# Antibody recognition of a bacterial bAvd-like protein

Target, a bacterial bAvd-like domain-containing protein: MAFYTELPVYKDSYQLVLKVFEETKNFPREYKYTLGQDMKRDALHLLRCIYRANKHQNRVEHLEAFLDELELLKLEIRLCVEMKLISLKRQALLSELLTRIGKQVTGWRNASR

Starting antibody Fv, with each chain numbered sequentially: VH: QVQLVQSGAEVKKPGASVKVSCKASGYTFTRYEINWVRQAPRQGLEWMGMIFPRYNIIRYAQKFKDRVTMTRDTSTSTVYMELSSLRSEDTAVYYCARSRIVGFTRLNDYWGQGTLVTVSS VL: DIVMTQTPLSLSVTPGQPASISCRSSESLLYDFGYTFLYWYLHKPGQPPQLLIYLVSNRYSGVPDRFSGSGSGTDFTLKISRVEAEDVGVYYCMQSLHLSYTFGGGTKVEIK

The two are predicted to dock like this:
């Protein structure tokens, strides 16, 4: 079992968390404590899922939970663009990271079966 | 098993309103968007709008913006589409569909069975 | 709204023969990073619409490999390499680049 903080998927997910906090910090009040707060929580939950998957024998369950949270976060980011809270350019940068994370977790889940 | 079950067929007179329900089960209702799409007998498919139940964020097609209202009830996992000022050309089968994100795009992965609304004088 | 134009309006195909359906958009559907927001749906009689192809060429889960999509910019094609009886229905292209999302007018595919 490798230290989870050394996993490429952990490093990428940590970068995603930092970007989500950066993007949400200046949301208007009407979104900051609803959508913005939830996005930060959803992103942090990704790190917890990696920790649990690396630690536990029931990896598939935790990796599937990760993928479910990732899908929700993707939707939240798309909504931010549509409501003009995040620019299209910033969404594009997040999308590259999200795609890489999704591929890594899917591969890990498939290998854990 | 993801399932979307719609309310039954309705017959309406011109000028009336209709409210179609779509009850979701087999997944976490608040984590996915629901779309409404209709098909009239001599027309193709038309997208009417979508709702994200978690935040009650609703987007309407421009064509229907003034006549359509979408709502949801998170306690029953149900979305509603109400179309007002009905005309004969609103006779159609109305579908709800769950969407998910793949890459940057939405795709409709599960559909309701459809609700026939007939508008006749 | 983006207008989606399909041709032909209908096809009669001998079983086992290929079919080709064209879709043209009034604006480019190309988005940043090479994504093109073009989809193909099949609406069979008595059933809800079903997704066949997303992002121009990706087959949705469970869609047979006889279905293929191609194209770029404003011009797109759905091909069925060997039409089978279960392929009967109306095929629609659809764009999701701009709200309101719009469908093509449909192409009815029938068996001779």
């Amino acid at each position: 079992m490798a230290f989870y903080t050394e996993l490429p998927v952990y490093k990428d997910s940590y970068q995603l968390v930092l970007k989500v906090f950066e993007e949400t910090k200046n949301f208007p009040r009407e979104y900051k404590y609803t959508l913005g707060q939830d996005m930060k929580r959803d992103a942090l939950h990704l790190l917890r899922c990696i920790y649990r998957a690396n630690k536990h024998q029931n990896r598939v369950e935790h990796l599937e939970a990760f993928l479910d949270e990732l899908e929700l976060l993707k939707l939240e980011i798309r909504l931010c663009v549509e409501m003009k809270l995040i620019s299209l350019k910033r969404q594009a940068l997040l999308s590259e990271l999200l795609t890489r994370i999704g591929k890594q977790v899917t591969g890990w889940r498939n290998a854990s079966r | 098993q993801v399932q979307l079950v719609q309310s039954g067929a309705e017959v309406k007179k011109p000028g009336a309103s209709v409210k179609v329900s779509c009850k979701a089960s087999g997944y976490t209702f608040t984590r996915y968007e629901i779309n409404w799409v209709r098909q009239a007998p001599r027309q193709g498919l038309e997208w009417m709008g979508m709702i994200f139940p978690r935040y009650n964020i609703i987007r309407y097609a421009q064509k229907f913006k003034d006549r359509v209202t979408m709502t949801r009830d998170t306690s029953t996992s149900t979305v509603y589409m109400e179309l007002s000022s009905l005309r004969s050309e609103d006779t159609a089968v109305y579908y709800c569909a769950r969407s998910r994100i793949v890459g940057f795009t939405r795709l409709n992965d599960y559909w309701g069975q459809g609700t026939l609304v007939t508008v006749s004088s | 709204d983006i207008v989606m134009t399909q041709t032909p309006l209908s096809l009669s195909v001998t079983p086992g023969q290929p079919a080709s359906i064209s879709c043209r958009s009034s604006e480019s559907l190309l988005y940043d990073f090479g994504y093109t927001f073009l989809y193909w749906y099949l609406h069979k009689p008595g059933q809800p619409p079903q997704l066949l192809i997303y992002l121009v060429s990706n087959r949705y889960s469970g869609v047979p490999d006889r279905f293929s999509g191609s194209g770029s910019g404003t011009d797109f094609t759905l091909k069925i390499s060997r039409v089978e009886a279960e392929d009967v229905g109306v095929y629609y292209c659809m764009q999701s680049l701009h709200l309101s999302y719009t469908f093509g007018g449909g192409t009815k595919v029938e068996i001779k």

All structures and binding effects here are computed predictions, untested by experiment.

1. Together, heavy-chain Ile101Met and light-chain Asp32Ser are predicted to benefit binding. Methionine keeps isoleucine's contacts with target Lys74, Leu75 and Arg78, and adds a backbone hydrogen bond to target Glu71. Serine grazes target Leu88 and Ala92, where aspartate had no lasting contact. Either substitution could be responsible, and both are carried forward.

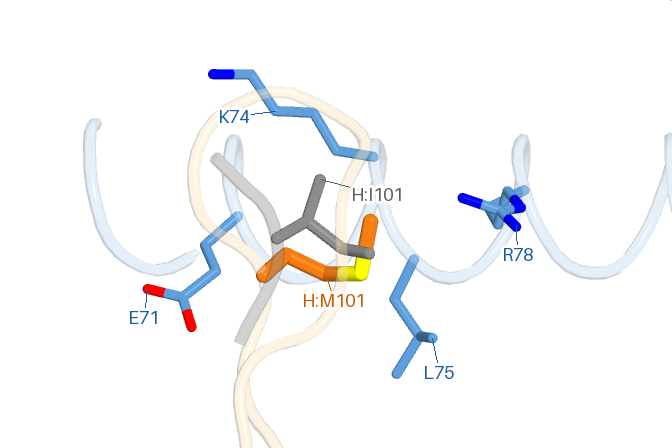
Heavy-chain Ile101Met, with the old side chain gray, the new one orange, and target Glu71, Lys74, Leu75 and Arg78 blue. Only one of the repeated predictions is pictured each time, with dashes for its possible hydrogen bonds; some don't hold up in repeat predictions, and the text doesn't count them.

2. With heavy-chain Glu33Asp and Phe104Tyr and light-chain Tyr31Arg, estimated affinity is lower than that of the best design so far. The shorter aspartate hardly reaches target Leu75. Tyrosine trades a backbone hydrogen bond to target Arg78 for one to target Gln91 and loses target Leu98, while arginine gives up its predecessor's hydrogen bond to that Gln91. These effects cannot be separated.

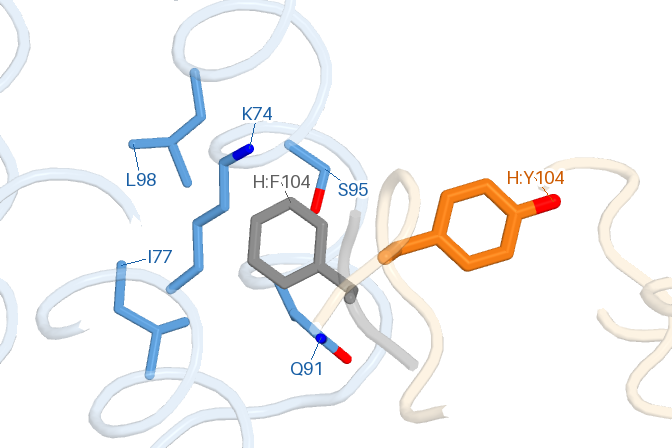
Heavy-chain Phe104Tyr with target Lys74, Ile77, Gln91, Ser95 and Leu98.

3. The prediction for light-chain Ser96Trp is a loss in affinity. Serine makes a backbone hydrogen bond to target Arg78, which tryptophan only brushes. Neighboring light-chain residues gain contacts, but heavy-chain Ile57 loses target Leu79 and heavy-chain Arg59 loses its salt bridge to target Glu82. The bulky ring may disturb the fit across both chains.

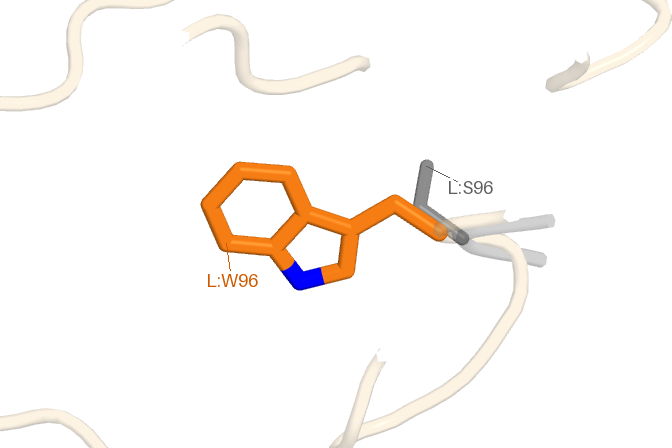
Light-chain Ser96Trp, with no target residue near enough to show.

4. The mutant with heavy-chain Ile57Val and Gly103Trp is modeled as affinity-lowering. Isoleucine spans target Leu79 and Met83, whereas valine, a carbon smaller, reaches only the methionine. Tryptophan finds no stable partner where glycine grazed target Lys74. Thinner hydrophobic packing or crowding in the loop could explain the result.

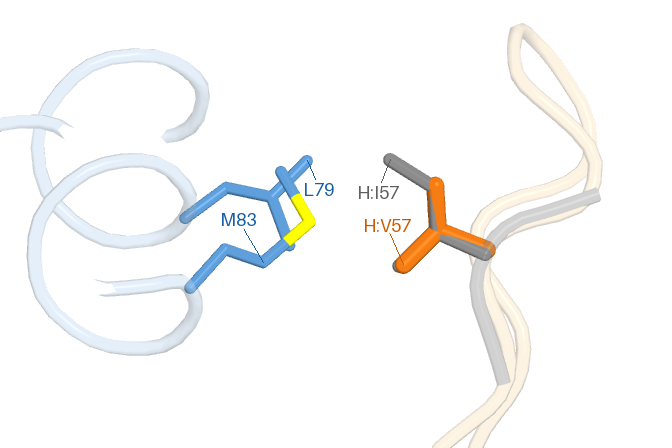
Heavy-chain Ile57Val with target Leu79 and Met83.

5. With heavy-chain Met101Phe, the modeled complex seems more loosely bound. The ring still lies against target Lys74, Leu75 and Arg78, but the backbone hydrogen bond to target Glu71 disappears, as does heavy-chain Arg100's salt bridge to that residue. Heavy-chain Phe104 also loses its backbone hydrogen bond to target Arg78. Flexible methionine probably accommodates these polar links better than a rigid ring.

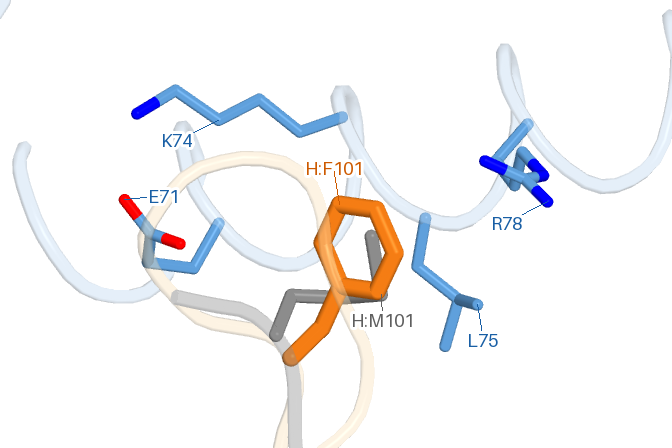
Heavy-chain Met101Phe with target Glu71, Lys74, Leu75 and Arg78.

6. Heavy-chain Arg31Lys, Arg54Lys and Phe104Val are together predicted to be strongly detrimental to binding. Both lysines still form salt bridges with the target's acidic residues. Valine, however, loses phenylalanine's backbone hydrogen bond to target Arg78 and moves from target Ser95 and Leu98 to Gln91 and Ala92. Removing the ring is a plausible cause, although the lysines may contribute.

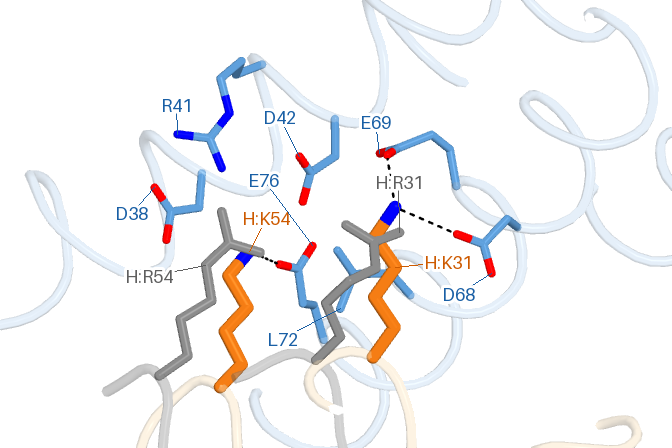
Heavy-chain Arg54Lys and Arg31Lys with target Asp38, Asp42, Asp68, Glu69 and Glu76.

7. With heavy-chain Tyr55Asp and Gly103Arg and light-chain Ser32Thr, estimated affinity falls far below that of the best design so far. The mutant cannot be placed reliably on the target, so its contacts are unknown. The glycine and serine made only glancing contacts, but tyrosine rested against target Thr34 and Leu35 and hydrogen-bonded to target Asp38 and Glu76. Those acids may repel an aspartate.

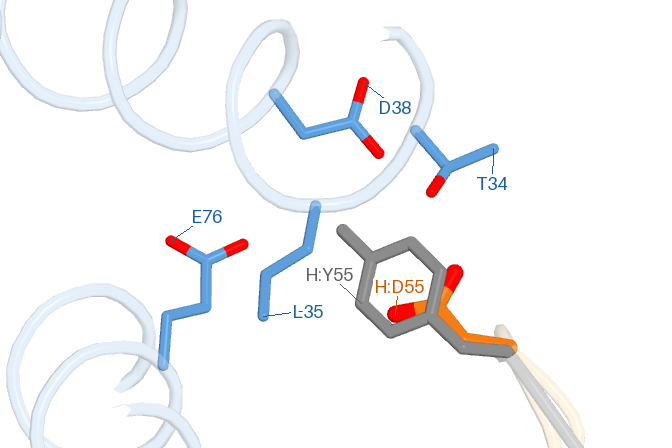
Heavy-chain Tyr55Asp, overlaid on the earlier design's pose, with target Thr34, Leu35, Asp38 and Glu76.

8. For heavy-chain Glu33Phe, the forecast is a large loss in affinity. Glutamate lies against target Leu75, which might seem to invite a hydrophobic replacement, yet the mutant yields no dependable binding arrangement. The ring may be too bulky, though there are no contacts to confirm this.

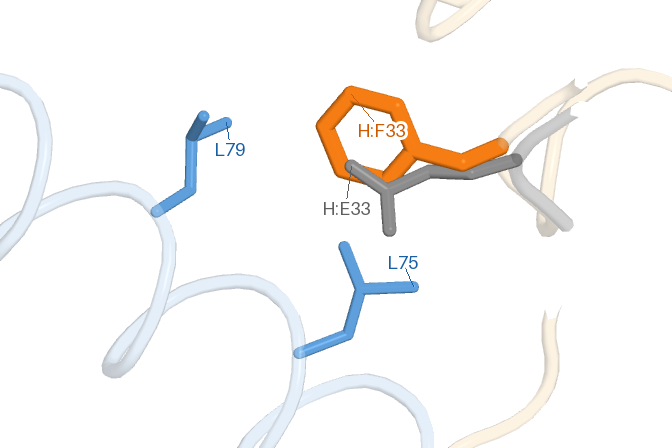
Heavy-chain Glu33Phe with target Leu75 and Leu79.

9. The mutant with heavy-chain Arg31Asn and Gly103Glu is computed to be affinity-lowering. Asparagine stays against target Leu72 but loses arginine's salt bridge to target Glu69 and hydrogen bond to the backbone of target Asp68. The new glutamate finds no steady partner, and heavy-chain Met101 loses its hydrogen bond to target Glu71. A more negative binder surface probably suits this acidic stretch poorly.

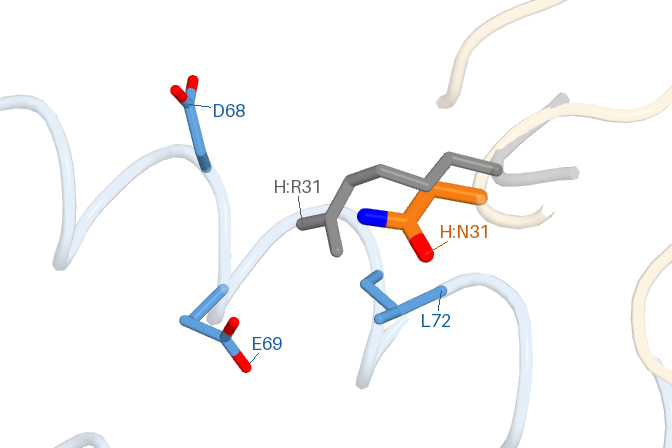
Heavy-chain Arg31Asn with target Asp68, Glu69 and Leu72.

10. Light-chain Phe33Asp is predicted to be beneficial for binding. Aspartate only skims target Ser95, against which the ring had rested, but contacts appear elsewhere. Light-chain Ser32 hydrogen-bonds to target Gln91, light-chain Leu97 makes a backbone hydrogen bond to target Arg78, and heavy-chain Met101 settles against target Glu71. The smaller residue may let nearby loops seat better, and it is carried forward.

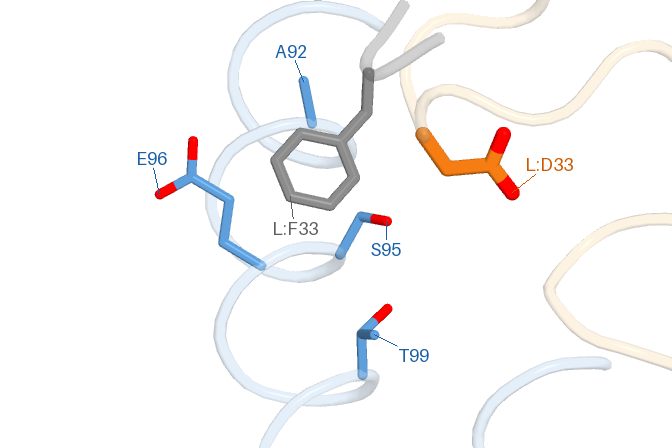
Light-chain Phe33Asp with target Ala92, Ser95, Glu96 and Thr99.

11. With heavy-chain Arg59His and Met101Tyr and light-chain Ser32Tyr, the modeled complex seems far more loosely bound. Histidine retains little of arginine's contact with target Glu82, and light-chain Tyr32 lacks serine's hydrogen bond to target Gln91. Heavy-chain positions 100 and 101 both lose their links to target Glu71, as with Met101Phe, again suggesting that a ring fits poorly at 101.

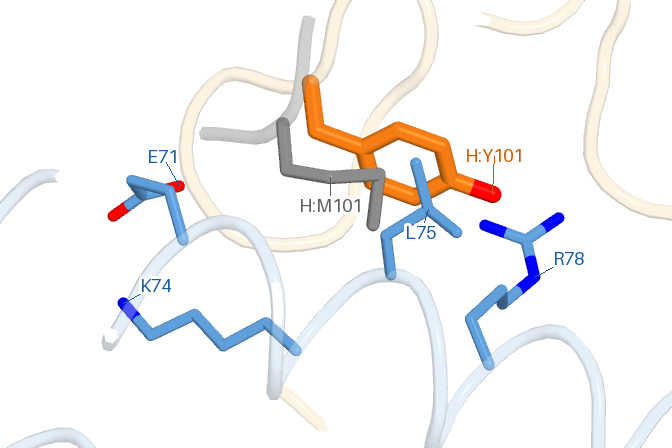
Heavy-chain Met101Tyr with target Glu71, Lys74, Leu75 and Arg78.

12. The light-chain Tyr35His mutant's affinity is estimated to be close to that of the best design so far. Neither side chain engages the target consistently, which probably explains the tolerance. The substitution is not kept.

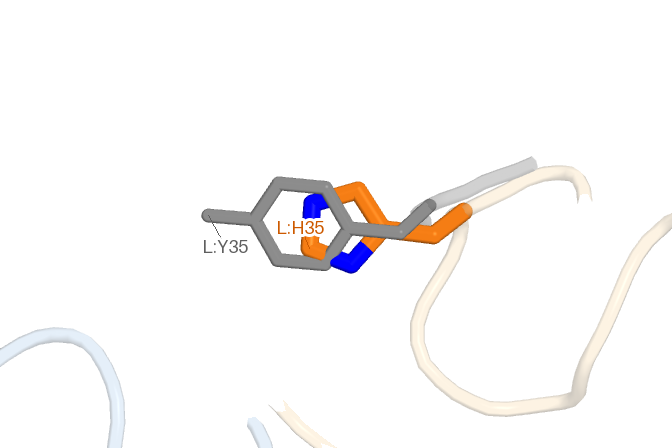
Light-chain Tyr35His, with no target residue near enough to show.

13. For heavy-chain Arg54Lys and Arg59Pro with light-chain Tyr101Leu, the prediction is a large loss in affinity. Arginine at 54 bridges target Asp38, Asp42 and Glu76, whereas lysine here pairs only with Asp38. Proline loses contact with target Glu82 and may strain the backbone, while leucine loses tyrosine's faint contacts with target Arg78 and Glu82. Since lysine keeps the bridges in mutant 6, their loss may depend on the accompanying substitutions.

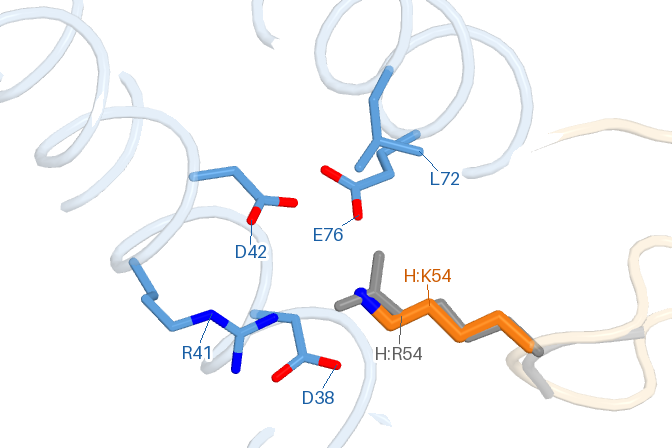
Heavy-chain Arg54Lys with target Asp38, Arg41, Asp42, Leu72 and Glu76.

14. The mutant with heavy-chain Arg31Ala, Arg54Phe and Ile57Gln is modeled as strongly affinity-lowering. Replacing the arginines removes salt bridges to target Asp38, Asp42, Glu69 and Glu76, and glutamine keeps target Leu79 but loses Met83. The antibody shifts on the target, suggesting that these contacts help orient it.

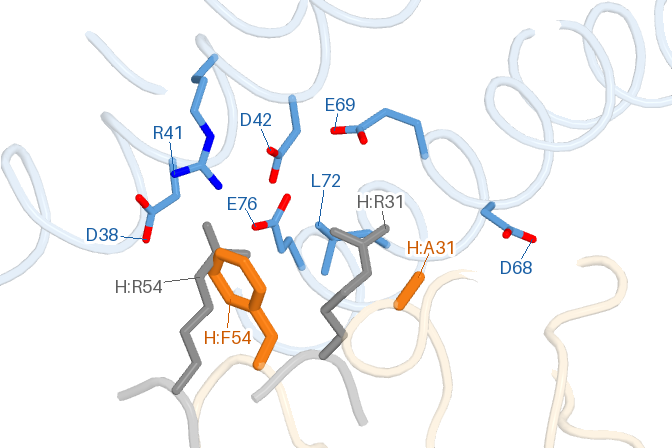
Heavy-chain Arg54Phe and Arg31Ala with target Asp38, Asp42, Asp68, Glu69 and Glu76.

15. With light-chain Tyr35Asn, Leu97Val and Leu99Phe, the modeled complex seems more tightly bound. Phenylalanine rests against target Glu82, which leucine scarcely reached, while position 35 remains out of steady contact. Valine loses a backbone hydrogen bond to target Arg78, but heavy-chain Arg106 and light-chain Tyr31 close in on that residue. Fuller packing may outweigh the lost bond, and all three substitutions are carried forward.

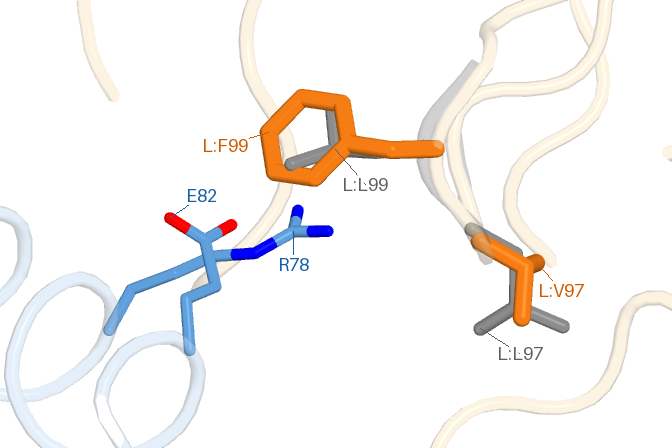
Light-chain Leu99Phe and Leu97Val with target Arg78 and Glu82.

16. Heavy-chain Arg31Val with light-chain Val97Glu and Tyr101Arg is predicted to be strongly detrimental to binding. The new valine keeps target Leu72 but forfeits the polar links to target Asp68 and Glu69. Neither added charge finds a salt bridge: glutamate merely brushes target Arg78, and arginine has no lasting contact. Lost pairing and unpaired charges may both be costly.

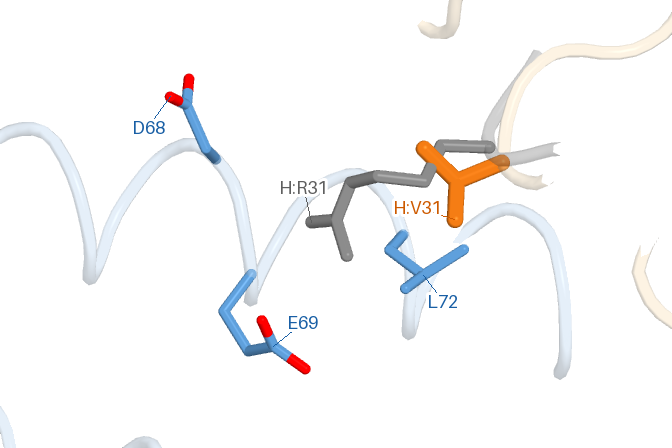
Heavy-chain Arg31Val with target Asp68, Glu69 and Leu72.

17. With heavy-chain Phe52Ile, Phe104Tyr and Arg106Glu, estimated affinity is far lower than that of the best design so far. No reliable complex emerges, leaving only the old contacts as a guide. Heavy-chain Phe52 covered target Leu75 and Leu79, and heavy-chain Phe104 nestled among target Lys74, Ile77, Gln91, Ser95 and Leu98. Heavy-chain Arg106, though near positive target Arg78, paired with target Glu82, which could repel a glutamate.

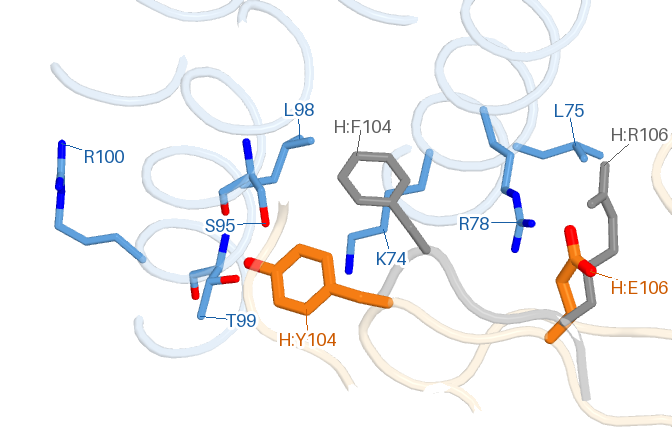
Heavy-chain Phe104Tyr and Arg106Glu, overlaid on the earlier design's pose, with target Lys74, Leu75, Arg78, Ser95 and Leu98.

The best design overall is mutant 15, which combines heavy-chain Ile101Met with light-chain Asp32Ser, Phe33Asp, Tyr35Asn, Leu97Val and Leu99Phe. It is predicted to bind far better than the starting antibody, and its interface is modeled with confidence.

Final sequence: VH: QVQLVQSGAEVKKPGASVKVSCKASGYTFTRYEINWVRQAPRQGLEWMGMIFPRYNIIRYAQKFKDRVTMTRDTSTSTVYMELSSLRSEDTAVYYCARSRMVGFTRLNDYWGQGTLVTVSS VL: DIVMTQTPLSLSVTPGQPASISCRSSESLLYSDGNTFLYWYLHKPGQPPQLLIYLVSNRYSGVPDRFSGSGSGTDFTLKISRVEAEDVGVYYCMQSVHFSYTFGGGTKVEIK

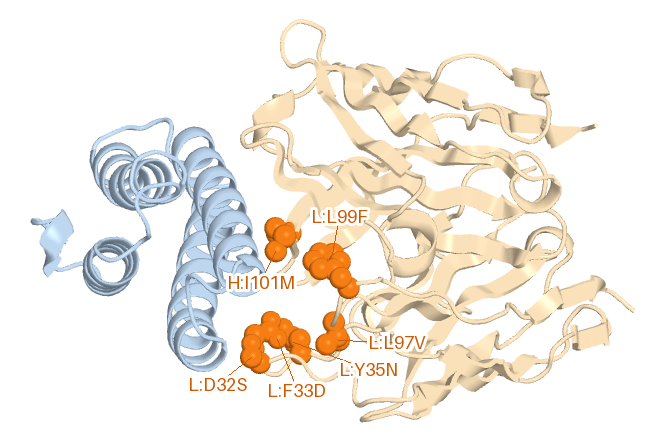
The final complex, with the target pale blue, the antibody pale orange, and side chains that differ from the start as orange spheres.

Against this target, the predictions favor positive charge opposite its acidic residues: heavy-chain Arg31 at target Glu69, heavy-chain Arg54 at target Asp38 and Glu76, heavy-chain Arg100 at target Glu71, and heavy-chain Arg106 at target Glu82. They also favor hydrophobic cover for target Leu75, Leu79 and Met83, supplied by heavy-chain Phe52, Ile57 and a flexible Met101. Heavy-chain Tyr55 and Phe104 add aromatic packing and hydrogen bonds. Much of this rests on modeled contacts and combined substitutions, so individual contributions remain uncertain.

In the light chain, the predictions favor small polar residues at 32 and 33, hydrogen bonds from Tyr31 and Ser32 to target Gln91, serine at 96 beside target Arg78, and possibly phenylalanine at 99 against target Glu82. They disfavor bulky rings at heavy-chain 33 and 101 or light-chain 96, and combinations that remove the heavy chain's salt-bridging arginines or replace its Gly103.